# Changing an antibody against a phage terminase small subunit

The target is the P27 family phage terminase small subunit from Thioalkalivibrio thiocyanodenitrificans, possibly just one domain of it.

Target sequence: MKNRFAPPETLAAPEADIFVRLRDDFDIQDAPGLVLLHQLCRAHQLAREAREIVAREGLVVDGKAHPLLATIRDAEKQLAATMRQMNFDVEPLQAVGRPPMVA

Starting antibody Fv, numbered sequentially along each chain: VH: EVQLVESGGGLVKPGGSLRLSCAASGFTLSDYYSNWVRQAPGKGLEWVGRIRRKDSGGPTDYAAPVKGRFTISRDDSKNTLYLQMNSLKSEDTAVYYCTTLGYDDETSDRVNYWGQGTLVTVSS VL: QSVLTQPPSVSGAPGQRVTISCTGSSSNSGGDLLVYWYQQLPGTAPKLIIYGNNKRPSGVPDRFSASKSGPSASLAITGLQAEDEADYYCQSLDLSSFYEDVFGTGTKVTVL

This is the structural model for those sequences.
Amino acid sequence: MKNRFAPPETLAAPEADIFVRLRDDFDIQDAPGLVLLHQLCRAHQLAREAREIVAREGLVVDGKAHPLLATIRDAEKQLAATMRQMNFDVEPLQAVGRPPMVA
Amino acid sequence: EVQLVESGGGLVKPGGSLRLSCAASGFTLSDYYSNWVRQAPGKGLEWVGRIRRKDSGGPTDYAAPVKGRFTISRDDSKNTLYLQMNSLKSEDTAVYYCTTLGYDDETSDRVNYWGQGTLVTVSS
Amino acid sequence: QSVLTQPPSVSGAPGQRVTISCTGSSSNSGGDLLVYWYQQLPGTAPKLIIYGNNKRPSGVPDRFSASKSGPSASLAITGLQAEDEADYYCQSLDLSSFYEDVFGTGTKVTVL
Repeated sequence: MKNRFAPPETLAAPEADIFVRLRDDFDIQDAPGLVLLHQLCRAHQLAREAREIVAREGLVVDGKAHPLLATIRDAEKQLAATMRQMNFDVEPLQAVGRPPMVA
Repeated sequence: EVQLVESGGGLVKPGGSLRLSCAASGFTLSDYYSNWVRQAPGKGLEWVGRIRRKDSGGPTDYAAPVKGRFTISRDDSKNTLYLQMNSLKSEDTAVYYCTTLGYDDETSDRVNYWGQGTLVTVSS
Repeated sequence: QSVLTQPPSVSGAPGQRVTISCTGSSSNSGGDLLVYWYQQLPGTAPKLIIYGNNKRPSGVPDRFSASKSGPSASLAITGLQAEDEADYYCQSLDLSSFYEDVFGTGTKVTVL
């Protein structure tokens, strides 16, 4: 663990934990992979923080949809796209080694 | 040899308190994610809570049914995980397991350890 | 509140393939990022058999495999053997609650 890339200091505690868990589950050691992991965690953090605000303020503000609903949707789309780039959903190999990661 | 050993279970009345311990040997507990998981007799596994690794600041998370009543802590000098259970209810009756999740750089593989559990019975 | 639903039981004859589904609730709307699978033999503590959606820890036979697509995950056991008779649980990090790991409802595998 001492030789592994630490979570960027800009991540909140929940996203730092997601960073470490994914880094370790997928053995992410290369710079492109770590950049994608950071992007994934930032998208997650944005969606979470925006959902917390909407939960407090309600889905409708002044008769209109809360402006952060679009932000949540966009952040969750970016999260899904980043996960796809990192190839987390690769079909398992029977009898098998580890699935390849997308560079 | 790696071991996790739970202790402190027993019979307690509703509203009472109990403190469980989980002593770790053969590895440094604070380098791992440490969880409490419970299993009511004849039922499935239920996550109770977690204390995060020391290098993540060590924050705790709890399942909704126990939030505000249970407290997880770790004593790094004793390599021991604790679960303080207050305001116990009959639905807290279960075998309580401590379990840890880590990573071995040499094998690029996850390492998961479980204790054998300690029974808590909450009954009038 | 996340719920991971598994069938209560599945069965198969020795040598056959069984699959166990694990599905997140759409009402929670979160995507599960990571799925783990545990085997619990009668009278014992659980054992991790799958991590990171589809990876086996050292010592787990390759007849255990798993996959995940969005909120749906599946564990497969091929070449079913008597010692595979156990309870199986999926687990995920529940992003909708942000800190809670959720276990599935559990599946009993019976070897006929």

All structures and binding effects here are computed predictions, not experimental measurements.

## 1. VL N54D + R56S + L95F

In the starting design, our first parent, VL N54 grazes target V90, VL R56 has no steady contact, and VL L95 brushes target I18 and H44. Where is this variant predicted to land relative to the parent?

About level, so the parent stays. VL D54 packs against target V90, VL F95 reaches target M83, and VL S56 remains out of contact. Together, the closer contacts bring no net gain.

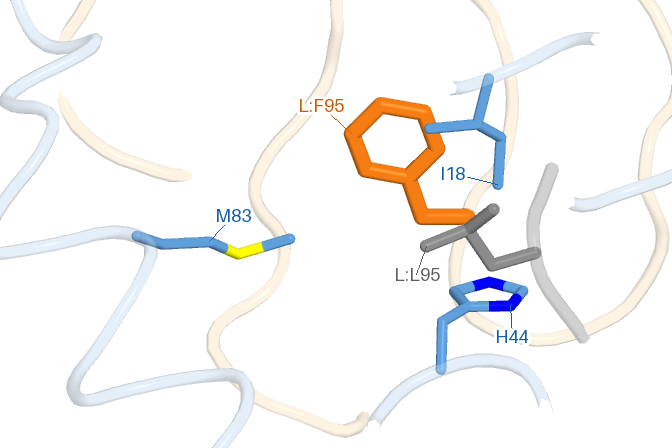
VL L95F near target I18, H44 and M83, with the old side chain gray, the new one orange and target residues blue. Only one of the repeated predictions is pictured each time, with dashes for its possible hydrogen bonds; the text follows the consensus of the predictions, so the two can differ.

## 2. VH D105E

VH D105, in CDR-H3, packs against target R4 and forms a salt bridge with it. Does the variant outperform the parent in predicted binding?

No, they perform alike, and the parent is kept. The longer glutamate still rests against R4 but loses the salt bridge, which suggests that this charge pair contributes little.

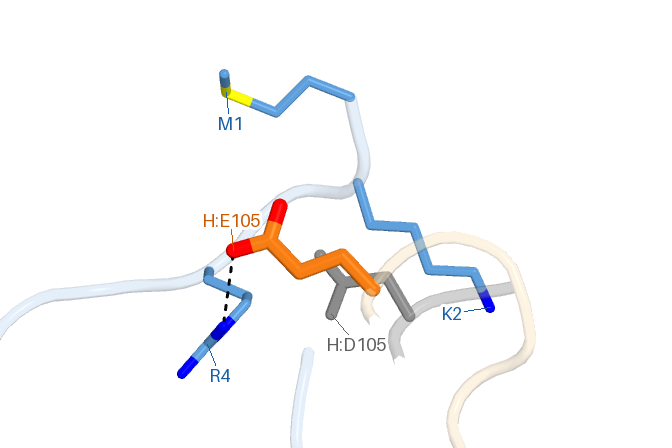
VH D105E beside target M1, K2 and R4.

## 3. VL K55R

VL K55, in CDR-L2, lies against target F26. In the model, does arginine here tighten or loosen the complex?

It tightens the modelled complex, and this variant becomes the parent. VL R55 keeps the F26 contact, adds packing on target P92, and hydrogen-bonds to the backbone of target D25 and G97. The charge is unchanged, so the gain probably comes from arginine's broad, flat tip, which can donate hydrogen bonds in several directions.

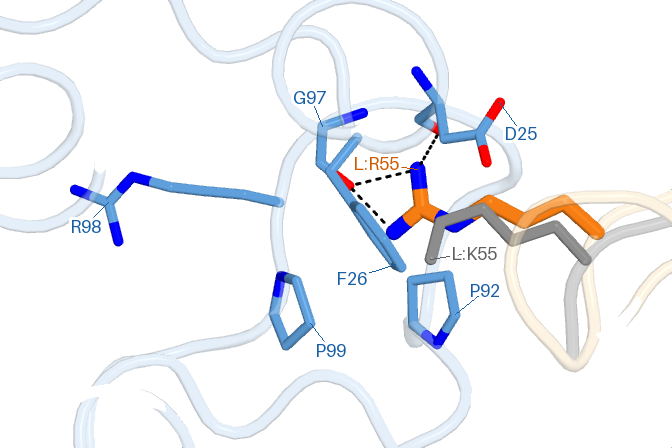
VL K55R among target D25, F26, P92, G97, R98 and P99.

## 4. VL S96L

VL S96, in CDR-L3, has no steady partner on the target. What does leucine do to predicted engagement?

Probably nothing, and the parent stands. VL L96 only skims target H44 and L79, perhaps burying too little hydrophobic surface to matter.

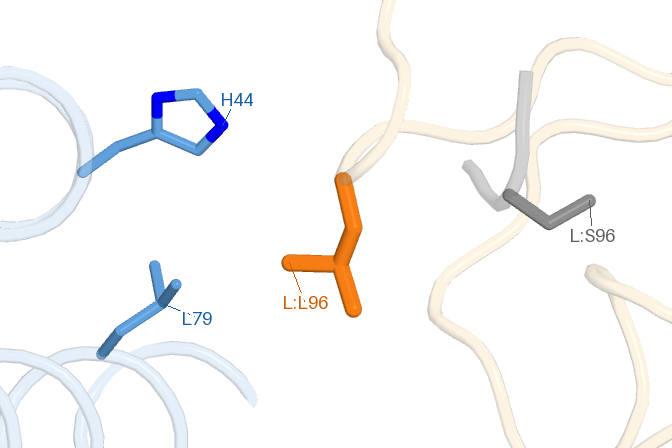
VL S96L near target H44 and L79, with the old binder laid onto the new pose.

## 5. VL F98Y

VL F98, also in CDR-L3, packs against target R48. Where does the tyrosine variant fall in predicted binding?

On par with the parent, which is retained. The ring now lies against target P14, D17 and I18 instead, apparently trading one resting place for an equally useful one.

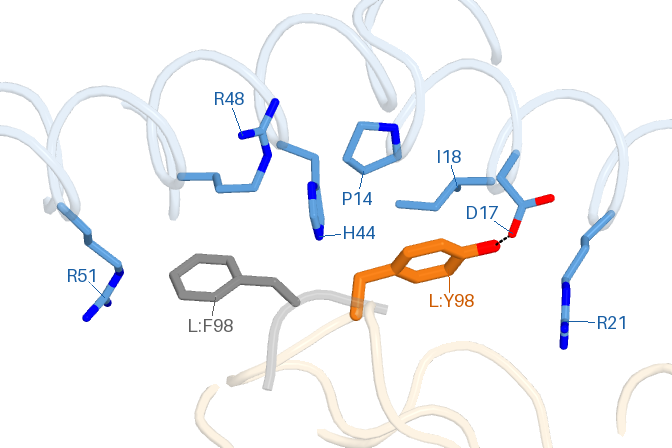
VL F98Y with target P14, D17, I18, R21, H44, R48 and R51.

## 6. VL L95P

VL L95 packs against target H44 in the current parent. Is proline here expected to outperform leucine?

No, it is predicted to underperform, and leucine stays. VL P95 hardly reaches H44. Elsewhere, VH R53 gains a salt bridge to target D24, but VL Y36, N53 and N54 lose contacts. Proline's short reach and constrained backbone may disturb how the light chain sits.

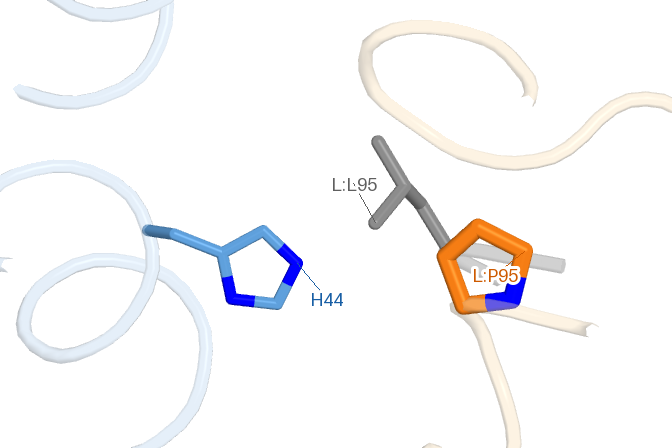
VL L95P next to target H44.

## 7. VH T107K + VL G52W + VL F98Y

VH T107 grazes target V96, VL G52 lightly touches target D25 and F26, and VL F98 rests on target R48. Do these changes tighten or loosen the modelled complex?

They loosen it greatly in the model, and the parent is kept. No reliable pose emerges, so new contacts cannot be read. F98Y was harmless alone, which casts suspicion on the other changes. Tryptophan may not fit where glycine sat so near the target, though VH K107 cannot be ruled out.

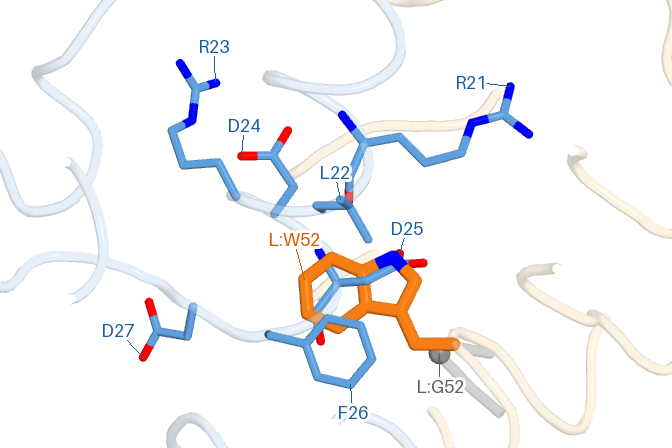
VL G52W near target residues R21 through D27, with the variant laid onto the earlier design's pose.

## 8. VH Y33R + VH R52L + VL F98Y

VH Y33 packs on and hydrogen-bonds to target D17. VH R52 forms a salt bridge with D17, packs on it and on target A13, and bonds to the A13 backbone. VL F98 lies against target R48. What is the expected effect on engagement?

Probably stronger engagement, and all three changes enter the parent. VH R33 takes over the salt bridge to D17 and packs on target R21, despite their like charges. VH L52 keeps the packing on A13 and D17, while VL Y98 settles on target P14, D17 and I18, hydrogen-bonding to D17.

The acid now has both a charged partner and a hydroxyl donor, a plausible source of the gain. F98Y did nothing alone, so the VH changes seem necessary, but no single change can take the credit.

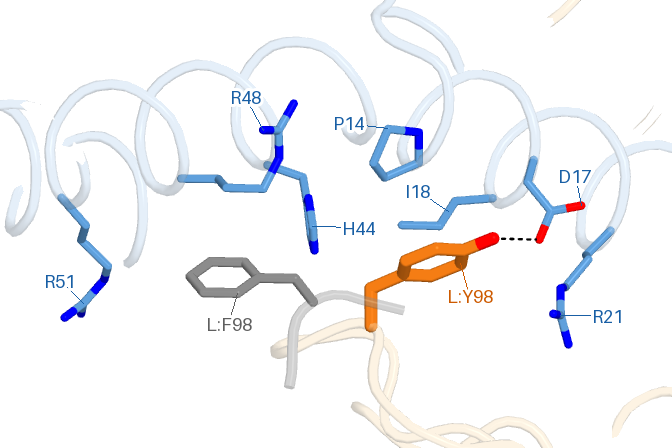
VL F98Y with target P14, D17, I18, R21, H44, R48 and R51.

## 9. VH Y32D + VL G31R + VL S96L + VL Y99D

VH Y32 skims target R4, VL G31 skims target M83 and D89, and VL S96 skims target H44. VL Y99 has no steady contact. Where is this variant predicted to land?

Above the parent, which it replaces. VL L96 packs on target L79 and makes a backbone hydrogen bond to H44. VL R31 still only brushes M83 and D89, and neither new aspartate engages the target. Leucine meeting leucine is the visible gain, but S96L was neutral on an earlier parent, so the contacts explain this result only in part.

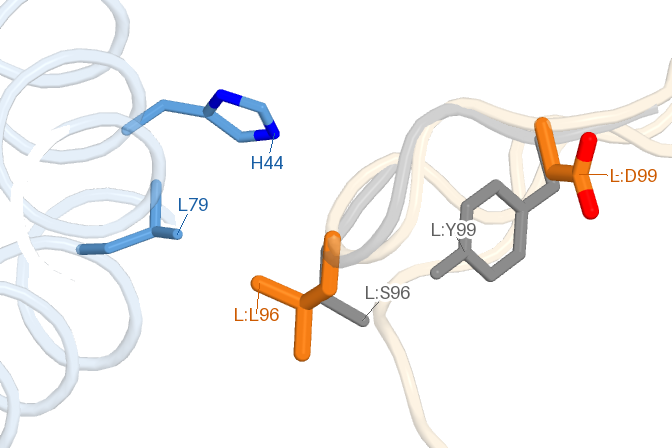
VL S96L and Y99D, with target H44 and L79.

## 10. VH R33K + VH R110G + VL R31D + VL N53L

VH R33 pairs with target D17 and packs on target R21. VH R110 lies across target D24 and D25, forming a salt bridge with D25. VL R31 grazes target M83 and D89, and VL N53 bonds to the target F88 backbone. Does the variant beat the parent in predicted binding?

No, it falls far short and is dropped. The pose shifts. VH K33 keeps the D17 salt bridge, but VH G110 has no steady contact and VL D31 merely brushes M83. VL L53 packs on target F26 without the backbone bond, and neighboring VL N54 loses its own backbone bonds. Giving up polar anchors on both chains probably contributes.

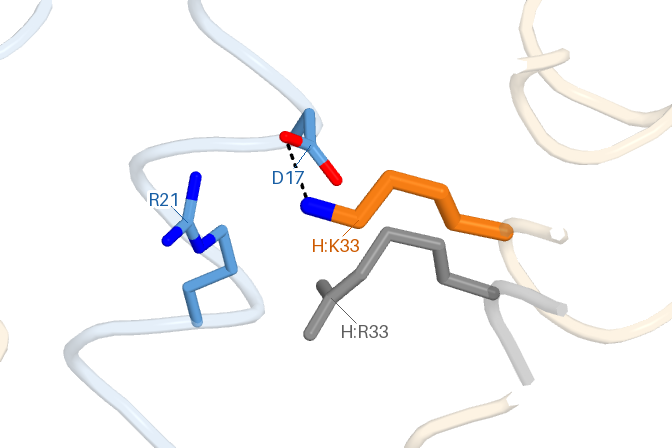
VH R33K beside target D17 and R21.

## 11. VH R33M + VH R50H + VH L52I + VL L95T

VH R33 forms the salt bridge to target D17, VH R50 sits near the like-charged target R21, and VH L52 packs on target A13 and D17. VL L95 contacts target I18, L22, M83 and H44. Does the modelled complex tighten or loosen?

It loosens sharply, so the parent stays. In a shifted pose, VH M33 packs on R21, while VH H50 and I52 touch D17 without a salt bridge. VL Y98 also loses its bond to D17. VL T95 keeps I18 and bonds to H44 but gives up L22 and M83. An unpaired acid and reduced hydrophobic packing likely outweigh any relief of charge repulsion.

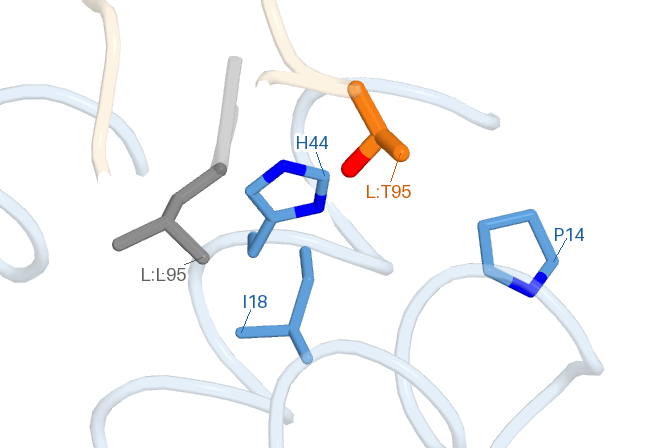
VL L95T near target P14, I18 and H44, with the old binder laid onto the new pose.

## 12. VH N112D

VH N112, in CDR-H3, makes no steady contact with the target. How is engagement predicted to respond to aspartate?

Probably not at all, and the change is not kept. VH D112 is likewise out of contact, presumably too distant for its charge to count.

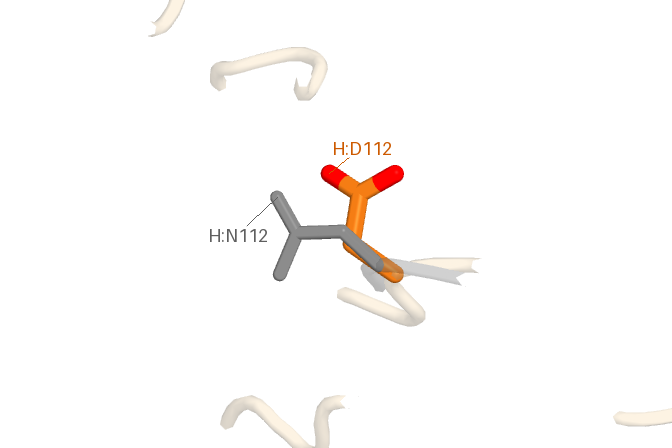
VH N112D, with no target residue close enough to be drawn.

## 13. VH Y103R

VH Y103 packs on target R4 and D24 and hydrogen-bonds to target D27. How does the arginine variant compare in predicted binding?

It ties with the parent, which remains. VH R103 forms a salt bridge with D24, and VH S108 gains bonds to target D27 and Q29. However, the tyrosine's R4 and D27 contacts go, and the new charge sits near target R23. The gains and losses seem to cancel.

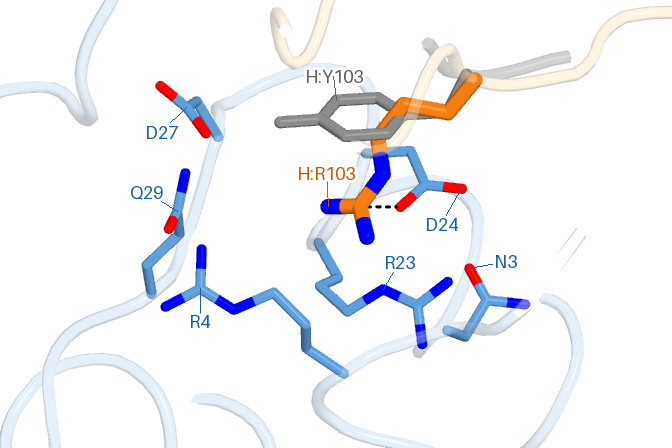
VH Y103R among target N3, R4, R23, D24, D27 and Q29.

## 14. VH R53S + VH L101K + VH R110A + VL Y98S

VH R53 packs on target V20, VH L101 grazes target D25, and VH R110 covers target D24 and forms a salt bridge with D25. VL Y98 lies on target P14, D17 and I18, bonding to D17. Is this variant expected to outperform the parent?

No, its predicted binding is far weaker, and it is set aside. VH S53, VH K101 and VL S98 have no steady contacts, and VH A110 scarcely reaches D24 and D25. The smaller side chains probably leave too much of this helical face uncovered, though the cost of each is unknown.

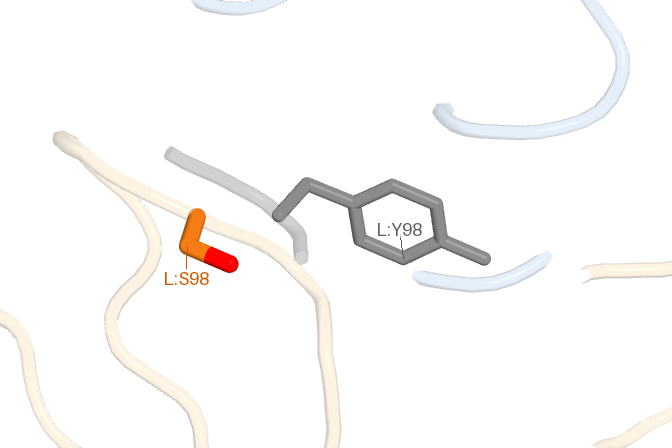
VL Y98S, with the old binder laid onto the new pose and no target residue close enough to be drawn.

## 15. VL Y36F + G52S + N53L + D101N

VL Y36 packs on and hydrogen-bonds to target D25. VL G52 brushes target D25, F26 and F88, VL N53 bonds to the F88 backbone, and VL D101 forms a salt bridge with target R21. Do these changes tighten or loosen the complex in the model?

The modelled complex is much looser, and the parent stands. VL S52 bonds to D25 and packs on D25 and F26. But VL F36, lacking the hydroxyl, only grazes R21 and D25, while VL L53 and N101 lose contact. Serine's gains apparently cannot offset the lost polar partners.

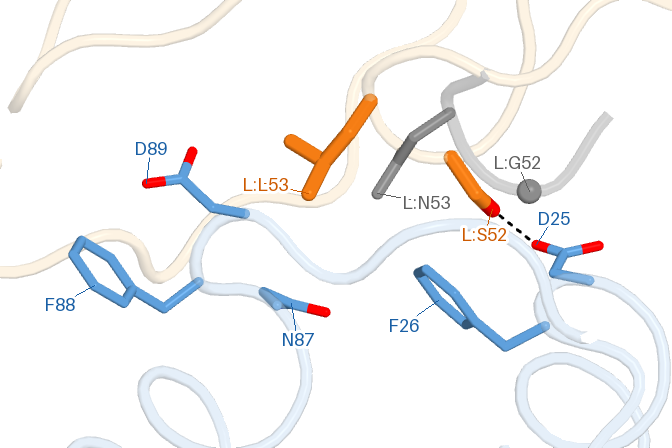
VL G52S and N53L near target D25, F26, N87, F88 and D89.

## 16. VH D105G + VL Y51F + VL G52I

VH D105 pairs with target R4, framework residue VL Y51 packs on target D25, and VL G52 lightly touches target D25, F26 and F88. What is the predicted consequence for engagement?

Probably far weaker engagement, so the parent is kept. VH G105 loses R4, VL F51 still packs on D25, and VL I52 presses on D25 and F26. VH R33 and VL L34 both lose their packing on target R21. Since the R4 salt bridge seemed dispensable in variant 2, crowding at VL 52 is a reasonable but unproven suspect.

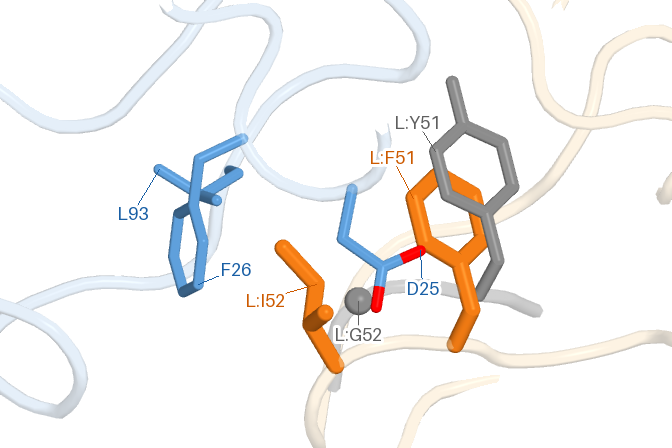
VL G52I and Y51F with target D25, F26 and L93.

## Which design comes out best?

Variant 9 does, with a confidently modelled interface and predicted binding far better than the start. It carries VH Y32D + Y33R + R52L and VL G31R + K55R + S96L + F98Y + Y99D.

Final sequence: VH: EVQLVESGGGLVKPGGSLRLSCAASGFTLSDDRSNWVRQAPGKGLEWVGRILRKDSGGPTDYAAPVKGRFTISRDDSKNTLYLQMNSLKSEDTAVYYCTTLGYDDETSDRVNYWGQGTLVTVSS VL: QSVLTQPPSVSGAPGQRVTISCTGSSSNSGRDLLVYWYQQLPGTAPKLIIYGNNRRPSGVPDRFSASKSGPSASLAITGLQAEDEADYYCQSLDLLSYDEDVFGTGTKVTVL

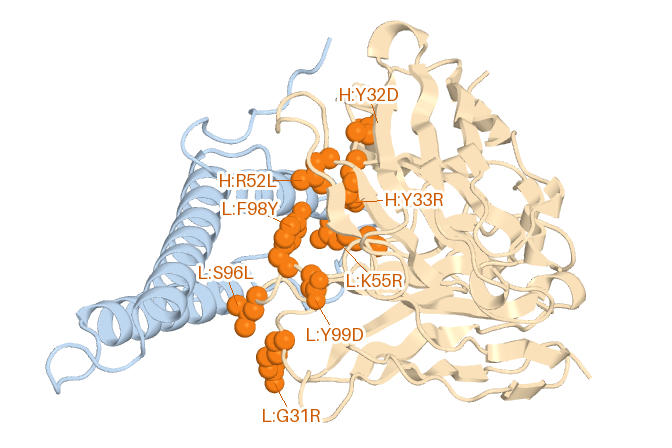
The final complex, with the target pale blue, the binder pale orange and side chains that differ from the start as orange spheres.

## What does this target want from a binder?

The predictions favor complementary partners along the target helix bearing D17, R21 and D25. D17 is served by arginine at VH 33 and tyrosine at VL 98, R21 by aspartate at VL 101, and D25 by arginine at VH 110 and tyrosine at VL 36. Most of this evidence comes from combined changes.

The clearest single preference is arginine at VL 55, which packs on target F26 and P92 and bonds to target backbone. Asparagines at VL 53 and 54 hold the backbone of target F88 to V90. Leucines at VH 52 and VL 34, 95 and 96 cover nonpolar surface, including target A13, I18, L22, L79 and M83.

The models argue against proline at VL 95 and against stripping the partners of target D17, R21 and D25. Glycine looks safest at VL 52, since every variant replacing it fares far worse, although always alongside other changes. An extra contact helps little when it displaces one that is just as useful.